Engineer: An aspartate on a helix of our target, a GIY-YIG domain-containing protein, forms a salt bridge with the starting nanobody.

The target sequence is: MTQTPTPSLWLVYMVCCHDGSLYTGITNDLSKRLLAHNAGTASRYTRSRLPVVLAYKESQPTRGKALQREAALKKMSRPQKDRLASPAKT

The starting nanobody is: EVQLVESGGGLVQPGGSLTLSCAASGFSIRYYIMAWYRQAPGKKRELVAGINRQGDANYMDSVKGRFTISRDNAKNSVYLQMNSLRAEDTAVYYCAAFRFSERGESYWGQGTLVTVSS

How should I read the comparisons?

Analyst: All structures and outcomes here are computed predictions, untested by experiment. Each step edits the incumbent, the best design so far. Numbering runs sequentially along each chain, without an antibody scheme.

Engineer: The first step is S106R in CDR3, where serine has no lasting contact with the target. What happens?

Analyst: It is predicted to be tolerated, with no gain, so the start remains the incumbent. Arginine lies against target H18 and hydrogen-bonds to it, but that apparently adds little here.

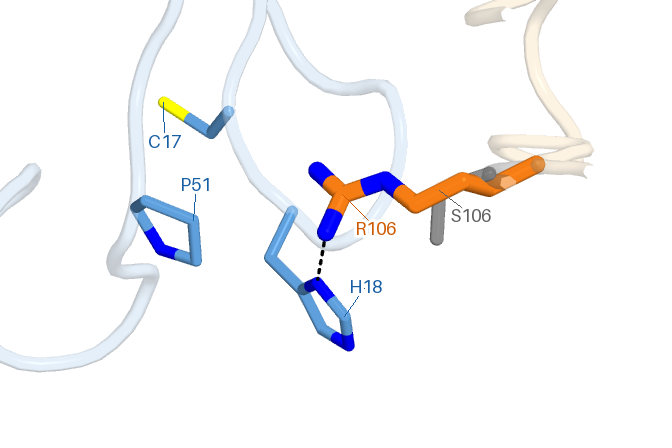
S106R near target C17, H18 and P51, with the old side chain gray, the new one orange and target residues blue. Each close-up shows one of several predicted models, with close polar atoms joined by dashes; some don't hold up in repeat predictions, and the text doesn't count them.

Engineer: In CDR2, D56 rests against target K57. What about D56Y?

Analyst: That is a predicted loss. Tyrosine still touches K57, so the contacts leave the cause open; its bulk may suit this spot poorly.

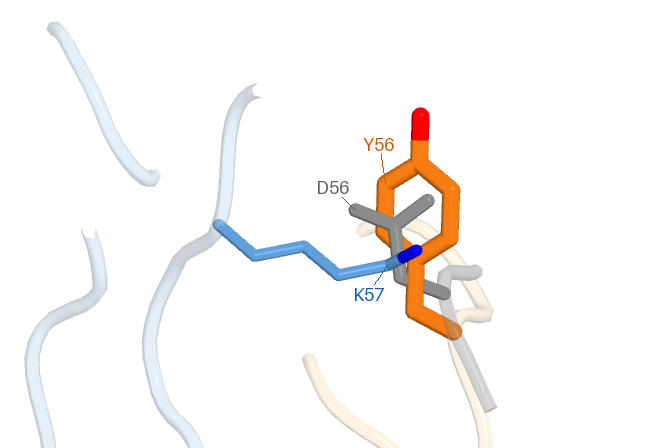
D56Y beside target K57.

Engineer: F100 in CDR3 sits among target C16, L22, A55, R78, D82 and A85. How does F100E fare?

Analyst: It is predicted to be severely damaging, and the nanobody cannot be placed reliably. A carboxylate probably makes a poor substitute for a ring in this partly hydrophobic pocket, especially beside the acidic D82.

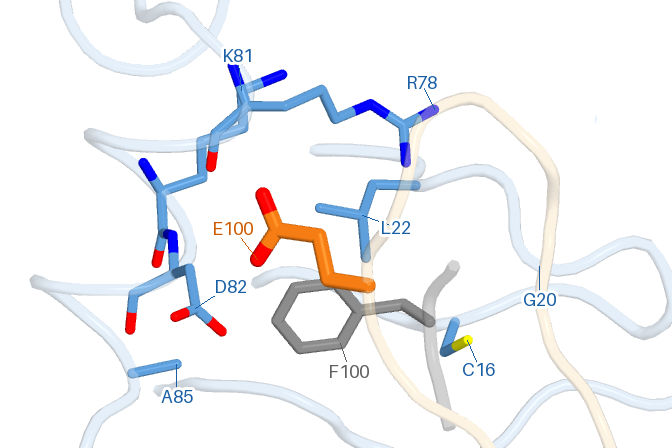
F100E among target C16, L22, R78, D82 and A85.

Engineer: What if E102D accompanies S106R? In CDR3, E102 grazes target D19 and R78, while S106 has no steady partner.

Analyst: The prediction is essentially unchanged. D102 grazes target G20 and R78, R106 leans on target P51, and binder F100 adds contact with target K81. Shortening a peripheral acid seems to matter little.

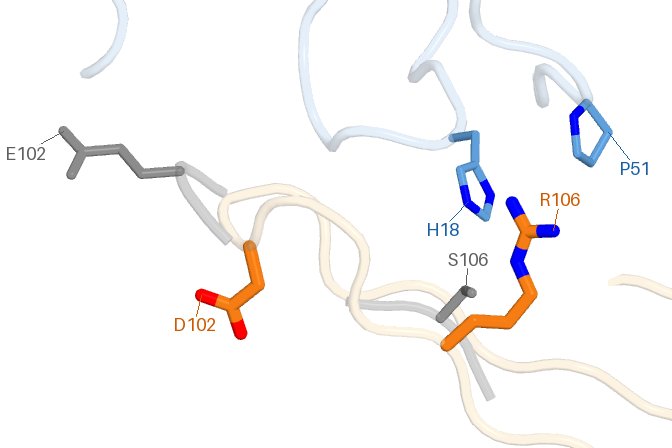
S106R and E102D, with target H18 and P51.

Engineer: F98 in CDR3 lies against target P51 and V53. What does F98L do?

Analyst: This variant is predicted to bind more tightly and becomes the incumbent. Leucine keeps the V53 contact, while framework L47 meets target P51, framework M60 meets target N38, and binder N58 hydrogen-bonds to the backbone of target L54. The smaller side chain may let the neighbouring surface settle closer.

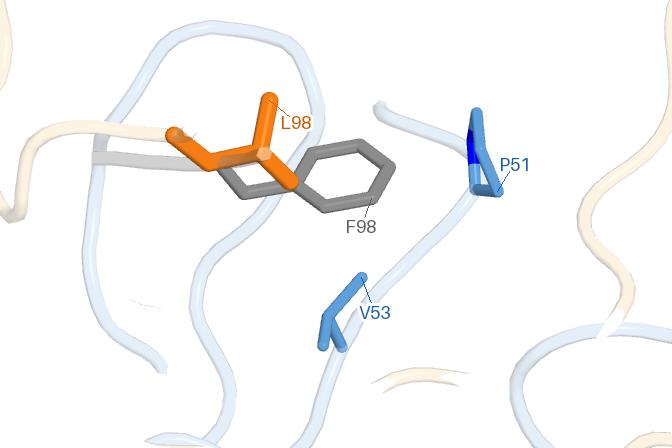
F98L beside target P51 and V53.

Engineer: Take N58H with L98Y. N58, in CDR2, touches target L34 and L54 and has that backbone bond; L98 touches target V53.

Analyst: Together they are predicted to be damaging. Histidine touches L34, V53 and L54 without the backbone bond, and tyrosine stays on V53. Either the missing bond or the return of a ring at 98 could be responsible.

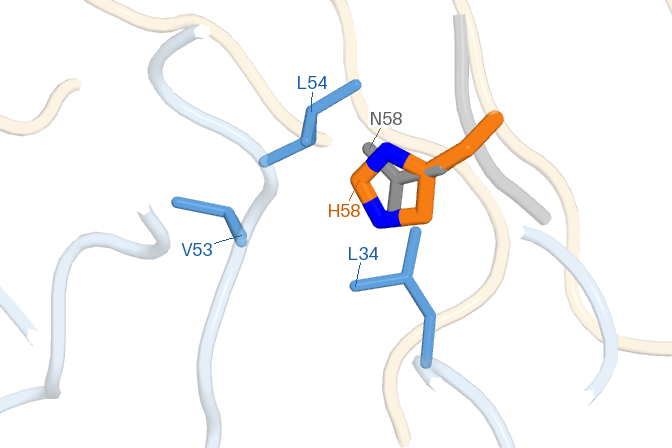
N58H near target L34, V53 and L54.

Engineer: And N58Q with S106R? N58 starts with those same contacts, and S106 with nothing steady.

Analyst: The pair is predicted to be advantageous and joins F98L in the incumbent. Glutamine touches target L34 and V53 and hydrogen-bonds to the backbones of target V52 and L54. Arginine lies against target H18, bonding to its side chain and backbone. Since S106R was neutral earlier, the longer amide's reach is a plausible cause, but neither edit is isolated in this background.

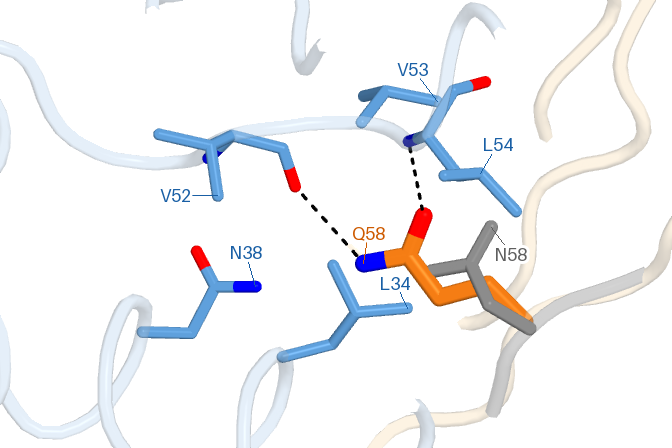
N58Q near target L34, N38, V52, V53 and L54.

Engineer: With R106 now bonded to target H18, what comes of R106F?

Analyst: The design is predicted to bind more weakly. Phenylalanine finds no stable partner, and binder L98 loses target V53. Serine also lacked the H18 bonds without an evident penalty earlier, so an unpartnered hydrophobic ring may be part of the cost.

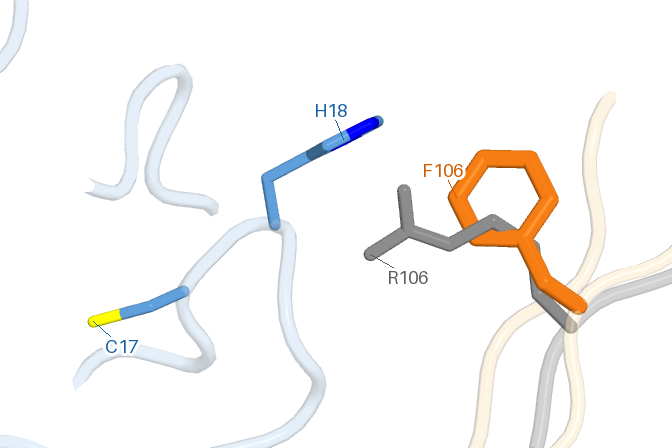
R106F beside target C17 and H18.

Engineer: I33 in CDR1 contacts target V53 and A55, and G50 in CDR2 just brushes V53. What about I33S with G50F?

Analyst: A large predicted loss, with no dependable binding arrangement. Serine may strip away hydrophobic contact, or phenylalanine may crowd the target strand; their effects cannot be separated.

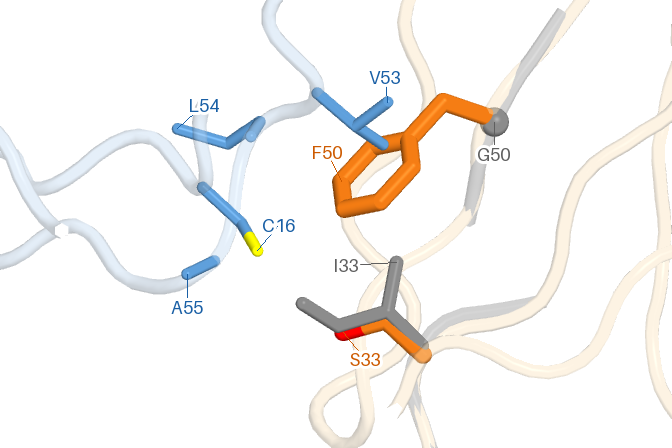
I33S and G50F laid onto the earlier design's pose, with target C16, V53, L54 and A55.

Engineer: Consider R103G with R106K in CDR3. R103 skims target G20, and R106 holds target H18.

Analyst: They are predicted to be tolerated, leaving the incumbent in place. Glycine skims target D19 and lysine hydrogen-bonds to H18, while binder Q58 loses target V53. Lysine seems an adequate polar substitute, and R103 had little contact to lose.

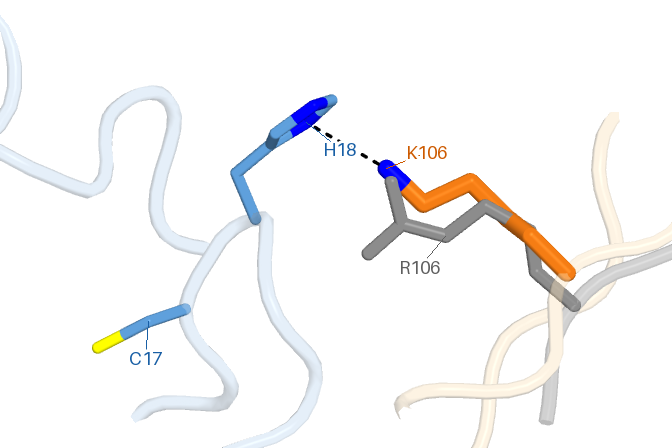
R106K beside target C17 and H18.

Engineer: R53 in CDR2 makes the salt bridge to target D82, bonds to the backbones of D82 and A85, and touches P87. R103 only skims target G20. How do R53L and R103Y fare?

Analyst: Weaker binding is predicted. Leucine retains only P87, and tyrosine has no lasting contact. Losing the polar network at the helix end is the likely cause, though R53L is not tested alone.

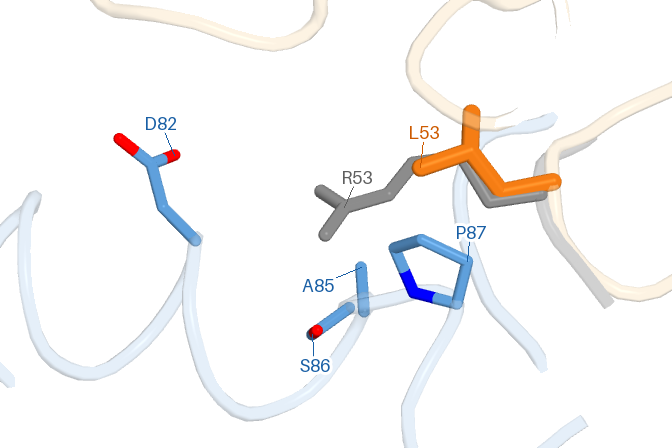
R53L near target D82, A85, S86 and P87.

Engineer: G104 in CDR3 lightly touches target G20. Does G104P change things?

Analyst: It is predicted to be neutral. Proline rests on G20, but binder Q58 loses target V53 and binder F100 loses its backbone hydrogen bond to target R78. These shifts may cancel.

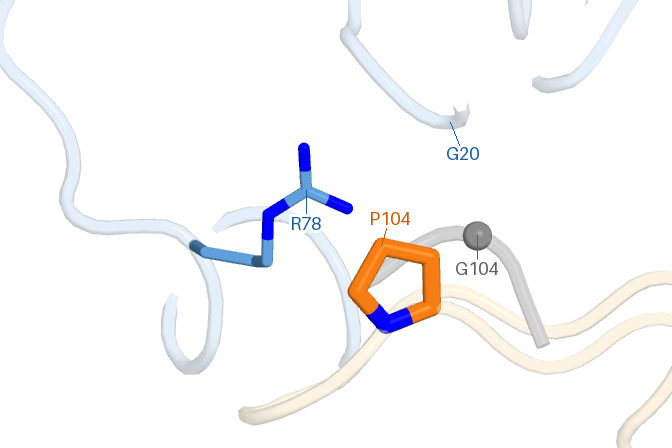
G104P near target G20 and R78.

Engineer: In the incumbent, D56 both touches target K57 and forms a salt bridge with it. What about D56S?

Analyst: Predicted binding holds level. Serine still touches K57 and binder Q54 bonds to that lysine's backbone, while binder Q58 loses target V53 and framework K64 loses its bond to target S31. The salt bridge looks dispensable, which points to size as tyrosine's earlier problem.

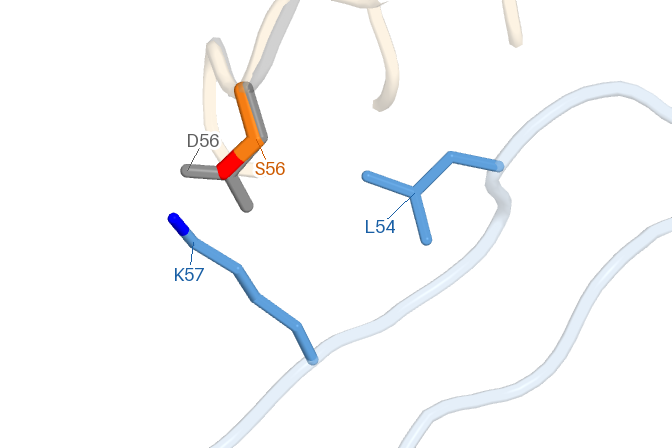
D56S near target L54 and K57.

Engineer: S101 in CDR3 lies against target D82. What does S101E do?

Analyst: This edit is predicted to be tolerated. Its backbone bonds to target R78, and binder R53 adds contact with target A85. A backbone bond needs no particular side chain, which may explain the indifference.

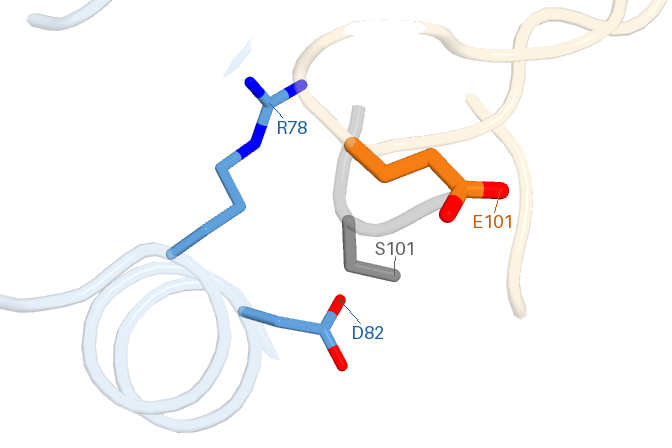
S101E near target R78 and D82.

Engineer: R30 in CDR1 touches target P87; N52 in CDR2 touches target A55 and bonds to its backbone. What of R30Y with N52M?

Analyst: Neither gain nor loss is predicted. Tyrosine keeps P87, and methionine lies along target L54, A55, Y56 and K57 without the bond. Binder R53 and Q58 add contact with target S86 and L54 respectively, while hydrogen bonds to target A85 and S31 disappear. Broader packing may offset the lost bonds.

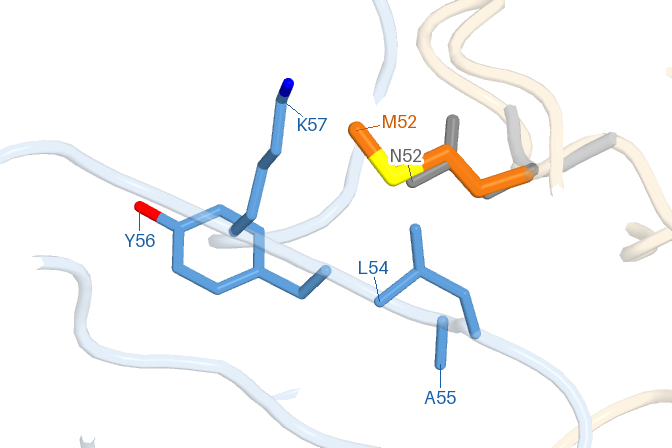
N52M along target L54, A55, Y56 and K57.

Engineer: Q54 in CDR2 rests on target Y56, and S101 on target D82. How about Q54N with S101G?

Analyst: The predicted result is about even. Asparagine only brushes Y56 and target residues 85 to 88, while glycine forms a backbone-to-backbone bond with target G20. Binder Q58 loses target V53, and binder F100 its bond to target R78. Neither replaced side chain appears essential.

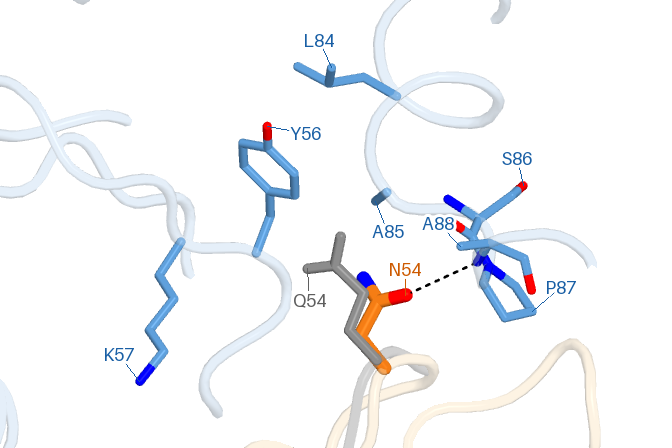
Q54N near target Y56, A85, S86, P87 and A88.

Engineer: And G104Q, where glycine grazes target G20?

Analyst: It is predicted to be tolerated, without advantage. Glutamine bonds to the backbone of target H18 and touches target D19, and binder E102 meets target R78. These rim contacts may be too exposed to add much.

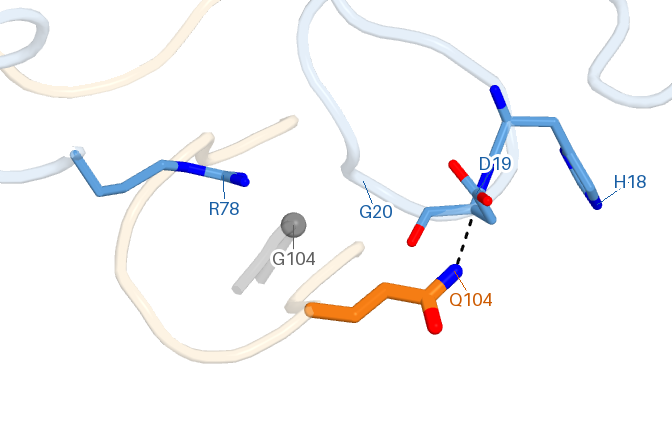
G104Q near target H18, D19, G20 and R78.

Engineer: Which design comes out best overall?

Analyst: The incumbent carrying F98L, N58Q and S106R, a large predicted gain over the start, with a confidently modelled interface.

Its sequence is: EVQLVESGGGLVQPGGSLTLSCAASGFSIRYYIMAWYRQAPGKKRELVAGINRQGDAQYMDSVKGRFTISRDNAKNSVYLQMNSLRAEDTAVYYCAALRFSERGERYWGQGTLVTVSS

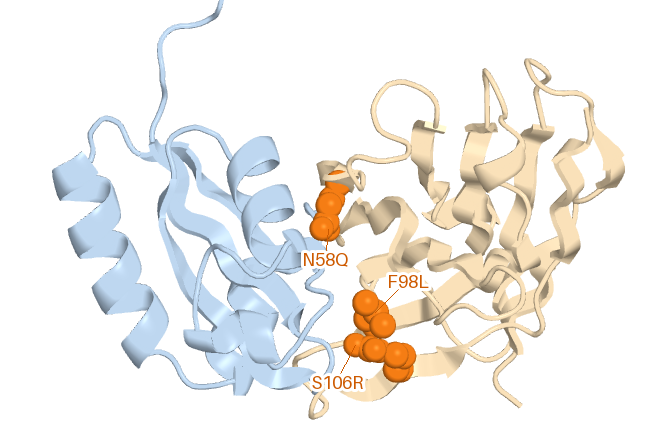
The whole final complex, with the target pale blue, the binder pale orange and side chains that differ from the start as orange spheres.

Engineer: So what does this target want from a binder?

Analyst: The predictions favor phenylalanine at binder position 100, in the pocket by target L22, A55 and A85, and leucine over a ring at 98, against target V53. With less certainty, because the evidence comes from paired edits, they favor glutamine at 58 to reach the target backbone, arginine at 53 for target D82, and hydrophobic I33 with tiny G50 near V53. At 106, they prefer arginine or lysine facing target H18.

They disfavor an acid at 100, tyrosine at 56 and phenylalanine at 106. Binder positions 30, 52, 54 and 101 to 104 each accept some change, but extra contacts there bring no predicted gain.